# A minibinder against an IDEAL domain-containing protein

A tyrosine near the start of a helix, offering both an aromatic face and a hydrogen-bonding hydroxyl, marked this site on the IDEAL domain-containing protein from Mogibacterium. Every structure and outcome described here came from computation, and none from an experiment.

Target sequence: MEKDIRQSITDYKMPRYICEILCNHYAKAFLDMTIICENDTYIFSYDKKNKRRLVYRELTEIDKLQLVLTLIMINDNNCQMLIGAERYLIEPELIYSVRNRTDYNSIGILFYPDTTMTPFNIKLIRFMDKIGTKNKKKAINCFELIKDELAKNEIYRAKSIAEKNLNRFLNEKVV

Starting binder, 74 residues: MIEFKPGFDGDEDELRKDVVEDVLDTLDPFGSKAKKYIKKYKKFLKKNADDDNKPLFKVMIDALNEVLKELDKQ

That tyrosine was the target's Tyr17, and the binder's first helix lay across it and its neighbours Pro15 and Arg16. A binder strand paired with the target's Ile35 and Cys37, while the second and third helices covered the target's Ile21, Tyr26 and Cys79 to Leu82. Each step made one or more swaps in the template, meaning the best design so far.

## The rim near Gln80 and Arg87

In the computational screen, K40Q was predicted to leave binding about the same. Lys40, on the binder's second helix, only grazed the target's Gln80, and glutamine did likewise. The positive charge apparently mattered little at so marginal a contact, and the template kept lysine.

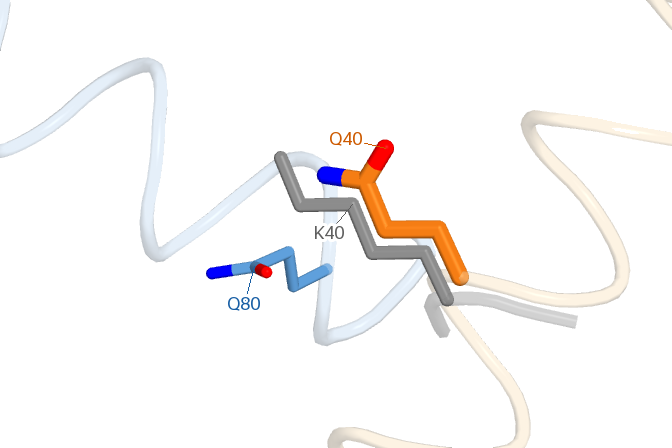
K40Q beside the target's Gln80, with the old side chain in gray, the new one in orange and the target in blue. These views use one predicted model apiece and draw its polar contacts as dashes; the text counts only contacts that most of the models share.

For T26N, the prediction was improved binding relative to the template. Thr26, on the binder's first helix, had brushed the target's Arg87, while asparagine brushed both Arg87 and Met117. Elsewhere, the binder's Asp52 settled against the target's Tyr26. Such light contacts did not clearly explain the gain. T26N entered the template.

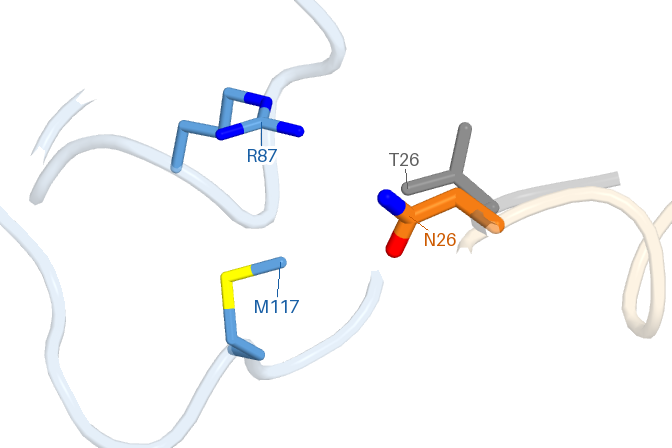
T26N with the target's Arg87 and Met117.

## The start of the Tyr17 helix and the paired strand

Under D18Q, modelled binding was worse. Asp18, on the binder's first helix, had rested on the target's Pro15 and hydrogen-bonded to the backbone of Arg16 and Tyr17. Glutamine kept those bonds, but the salt bridge from the binder's Glu14 to Arg16 disappeared. A helix's first turn exposes backbone NH groups that suit a negative partner, so losing the charge was a plausible cause. Aspartate stayed.

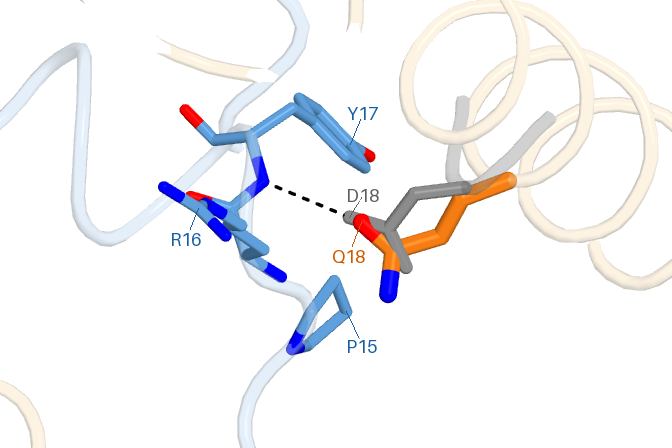
D18Q with the target's Pro15, Arg16 and Tyr17.

Together, F4L and L45M were expected to leave the binder holding the target less tightly. Phe4, on the binder's strand, had reached the target's Arg16, Cys19, Glu20, Cys23 and Ile35. Leucine preserved the strand pairing but lay against only Cys19 and Ile35. Met45, on the second helix, gained contact with the target's Leu82. The missing ring seemed the likelier cause, although neither swap was tested alone, and both were dropped.

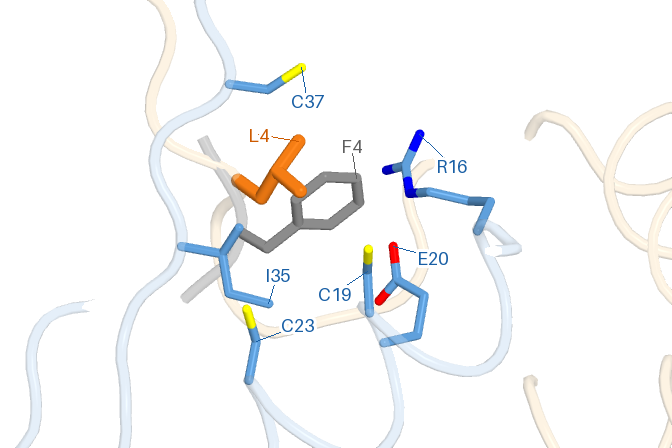
F4L with the target's Arg16, Cys19, Glu20, Cys23 and Ile35.

## The second helix at Gln80

When it came to F44Q, predicted binding stayed roughly where it was. The binder's Phe44 had leaned on the target's Gln80 and Met81, whereas glutamine met only Gln80. The binder's Asn48 gained a hydrogen bond to Gln80, while its Asp52 lost contacts with the target's Tyr26. Gains may have offset losses, and the template kept phenylalanine.

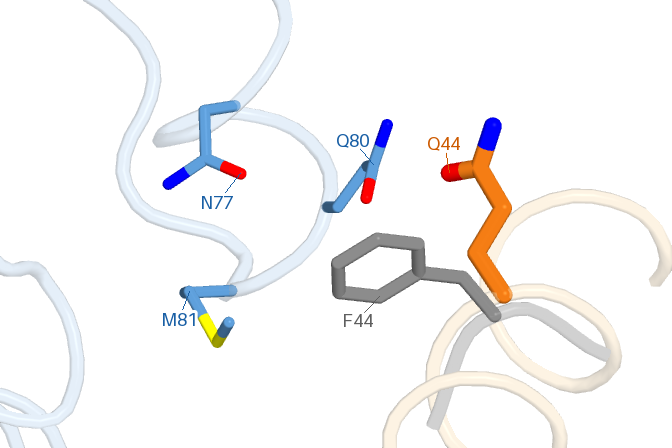
F44Q with the target's Asn77, Gln80 and Met81.

## Along the target helix from Arg16 to Asn24

L15Y was predicted to weaken binding greatly. Leu15, on the binder's first helix, had nestled against the target's Arg16 and Tyr17. Tyrosine kept only Arg16, and the binder shifted, losing its Glu14 salt bridge and the hydrogen bond from its Gly7 to the target's Asn24. The larger, rigid ring probably could not fit in leucine's space. The swap was discarded.

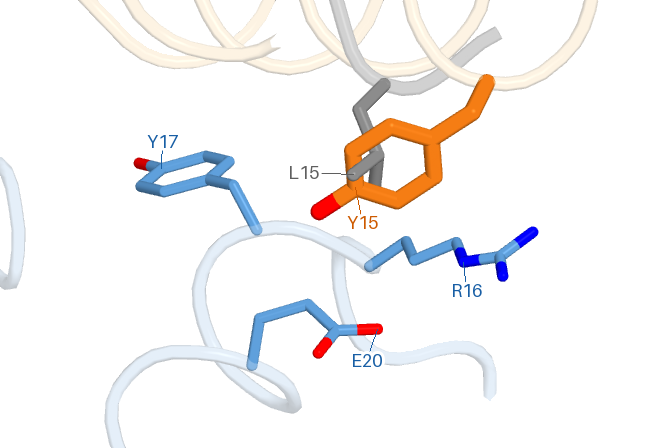
L15Y with the target's Arg16, Tyr17 and Glu20.

For G7N, the computed verdict was weaker binding than the template's. In the loop after the binder's strand, both residues used their backbone to hydrogen-bond with the target's Asn24. However, the binder's Phe4 lost the target's Glu20, and the Glu14 salt bridge broke. Glycine adopts backbone angles that are costly for other residues, so asparagine may have strained the loop. Glycine remained.

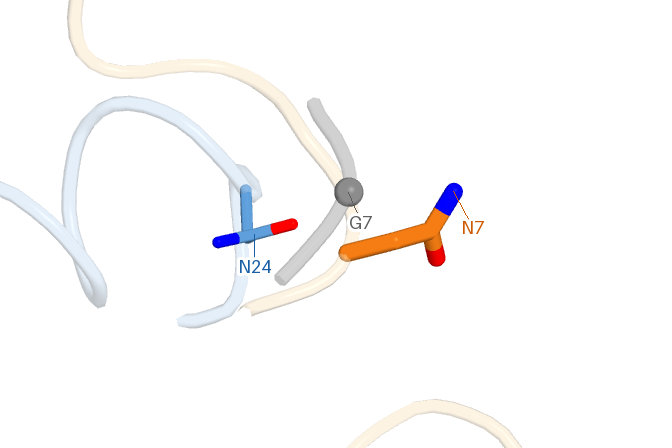
G7N with the target's Asn24.

Under D18E, modelled binding was essentially unaffected. Glutamate kept the hydrogen bonds to the backbone of the target's Arg16 and Tyr17, and lay against both residues as well as Pro15. Glutamate and glutamine are nearly the same size, so comparison with D18Q suggested that charge mattered more than length. The template retained Asp18.

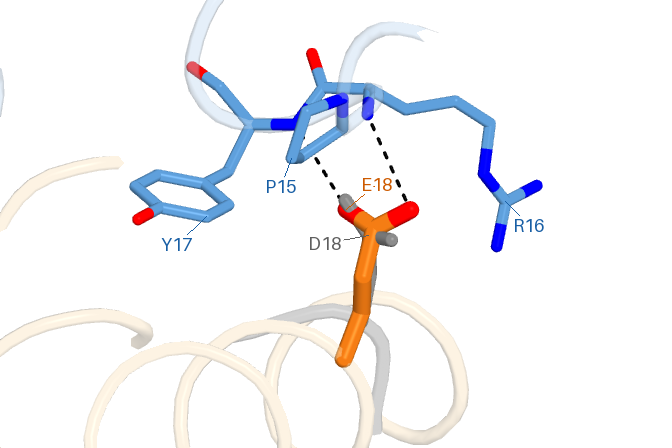
D18E with the target's Pro15, Arg16 and Tyr17.

The pair L15F and F44N was expected to leave the binder gripping far less tightly. The binder's Phe15 met the target's Tyr17 and Glu20 but left Arg16, and nearby Asp18 lost its hydrogen bond to that arginine's backbone. The binder's Asn44 hydrogen-bonded to the target's Gln80 and gave up Met81. The earlier L15Y and F44Q steps pointed toward the ring at position 15, though asparagine could have contributed. Neither swap was kept.

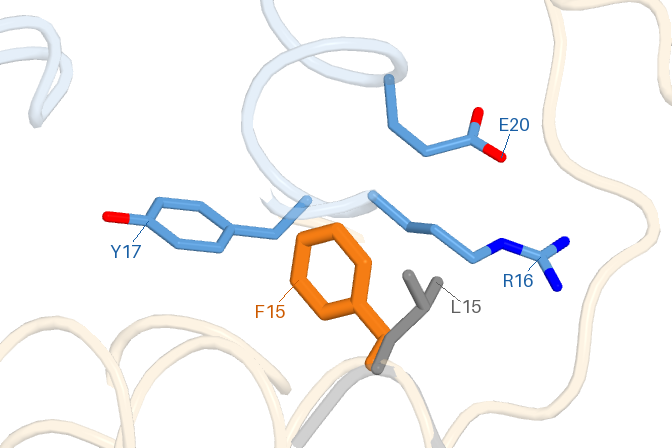
L15F with the target's Arg16, Tyr17 and Glu20.

## The loop between the second and third helices

As for D50T, predicted binding stayed about level. Neither aspartate nor threonine made a lasting contact with the target from this binder loop, which fitted the outcome. Nearby Asp52 stopped resting on the target's Tyr26 at no evident cost. The template was unchanged.

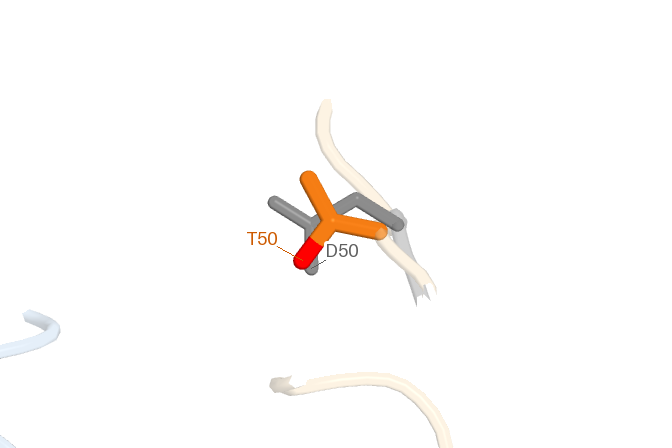
D50T, with no target residue near enough to be drawn.

## Around Tyr17 and the neighbouring strand

In the screen, L15I with V19Y was predicted to leave binding much as it was. The binder's Ile15 retained leucine's contacts with the target's Arg16 and Tyr17. One turn along, Val19 had touched Tyr17, and tyrosine extended to the target's Leu82 as well. The binder's Asp18, however, lost its bond to the Tyr17 backbone. Position 19 seemed to have room for a ring, at least alongside isoleucine, but the pair was not adopted.

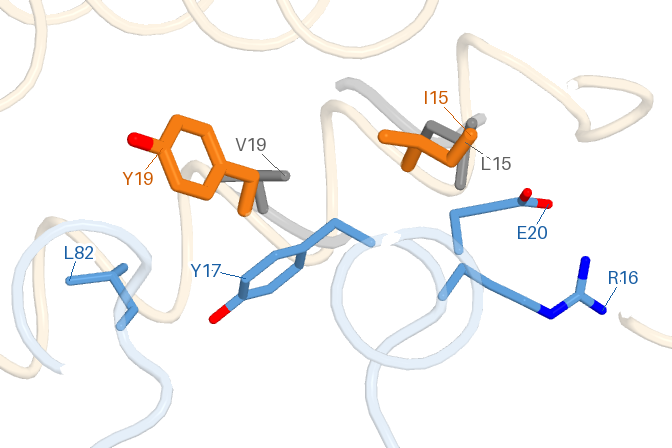
L15I and V19Y with the target's Arg16, Tyr17, Glu20 and Leu82.

For M1I with V19T, the prediction was much weaker binding. At the binder's N-terminus, isoleucine kept methionine's contact with the target's Glu38 but lost Ile36. The binder's Thr19 scarcely reached Tyr17, and its Leu15 lost that ring too. Threonine replaces one of valine's methyl groups with a hydroxyl, which may have disrupted this nonpolar patch. The two effects could not be separated, and both swaps were dropped.

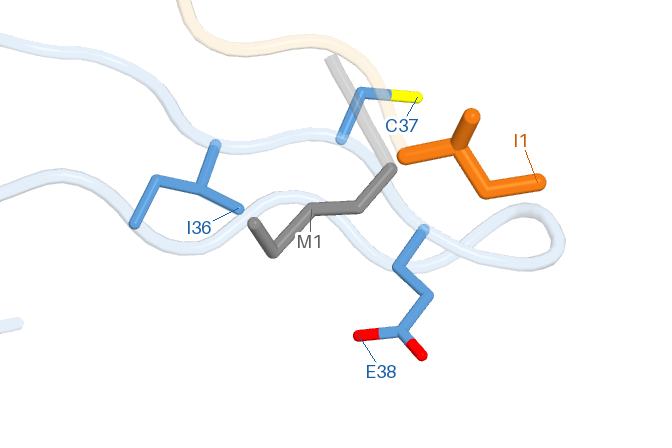
M1I with the target's Ile36, Cys37 and Glu38.

Under F4Y, modelled binding was better. Tyrosine preserved the binder's strand pairing and the ring's contacts with the target's Cys19, Glu20, Cys23 and Ile35, while giving up Arg16. No new hydrogen bond appeared, so the contacts left the gain unexplained. Taken with the F4L step, the result was consistent with a surface that suited an aromatic ring. F4Y joined T26N in the template.

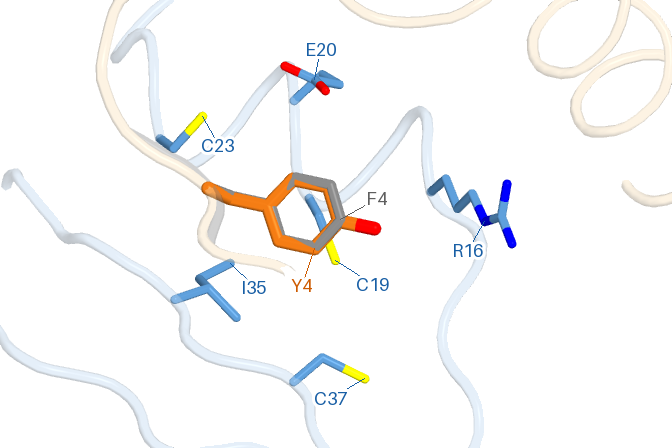
F4Y with the target's Arg16, Cys19, Glu20, Cys23 and Ile35.

## The first helix near Glu86 and Arg87, and the loop by Asn24

Combined, V19T and N26E were expected to loosen binding greatly. The binder's Glu26 replaced asparagine's glancing contacts with a salt bridge to the target's Arg87 and contact with Tyr17. Yet Thr19 again hardly met Tyr17, the binder's Leu15 lost it, and its Asp18 lost the bond to the Arg16 backbone. The repeated pattern cast suspicion on V19T, although it was never tested alone. The template kept Val19 and Asn26.

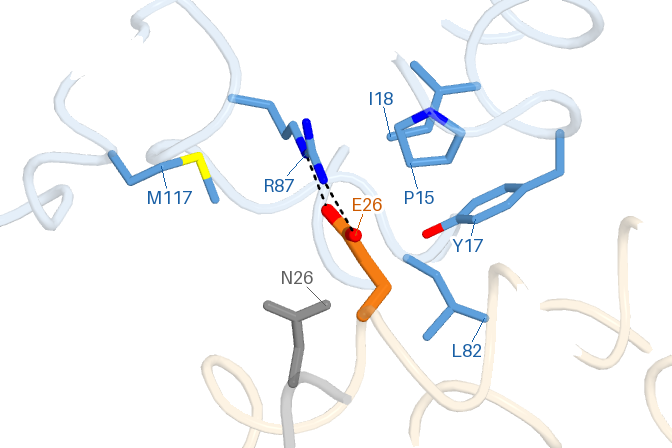
N26E with target residues including Tyr17, Arg87 and Met117.

When it came to P6K with P29K, predicted binding improved. In the binder's loop, Lys6 skimmed the target's Cys23, Asn24 and His25, as proline had. On the first helix, Pro29 had lacked a stable target partner, whereas lysine formed a salt bridge with the target's Glu86. That charge pair was the most visible explanation, but replacing prolines also frees the backbone, and neither swap was isolated. Both were carried forward.

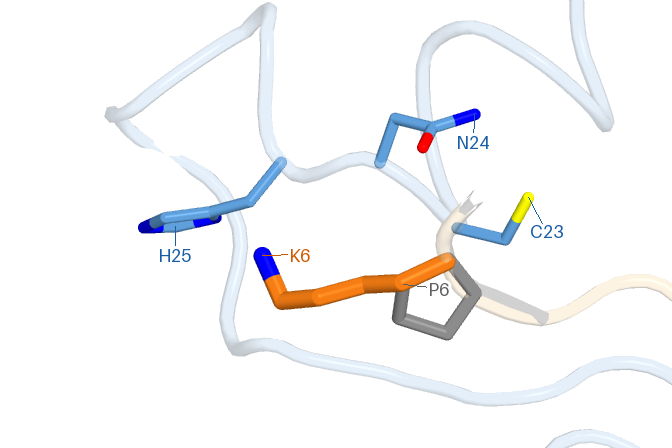
P6K with the target's Cys23, Asn24 and His25.

## The whole interface

The best design carried F4Y, P6K, T26N and P29K, and was predicted to bind far better than the starting binder, with a confidently modelled interface.

Final sequence: MIEYKKGFDGDEDELRKDVVEDVLDNLDKFGSKAKKYIKKYKKFLKKNADDDNKPLFKVMIDALNEVLKELDKQ

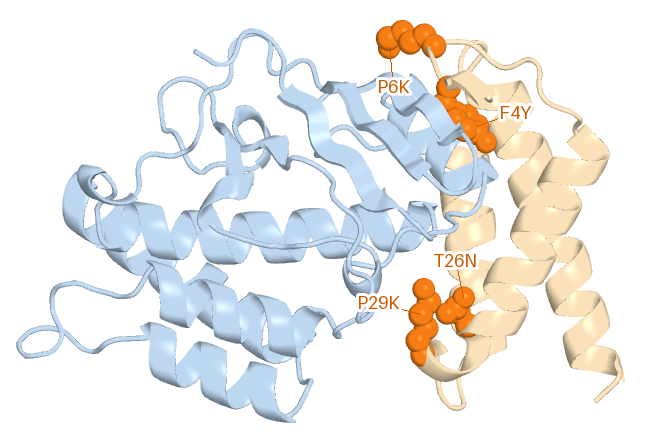
The final complex, with the target in pale blue, the binder in pale orange and the side chains that differ from the start as orange spheres.

Around the target's Tyr17, the predictions favored an aliphatic side chain at binder position 15, valine or possibly a larger ring at 19, and a negative charge at 18 facing the start of the target helix. They also favored an aromatic residue at 4, preferably tyrosine, glycine at 7, asparagine at 26, and lysines at 6 and 29 together, the latter facing the target's Glu86.

Other contacts went untested. The binder's Asp22 engaged the target's Tyr17 and Arg87, while its Tyr41, Leu56, Phe57, Met60 and Leu64 covered the largely nonpolar surface around the target's Ile21, Tyr26, Met81 and Leu82. Binder positions 40, 44 and 50 each tolerated the swap tried there alone.

The predictions argued against rings at 15, a neutral amide at 18 and asparagine at 7. On the evidence of paired swaps, they also disfavored leucine at 4 and threonine at 19, the latter even when a new salt bridge formed nearby.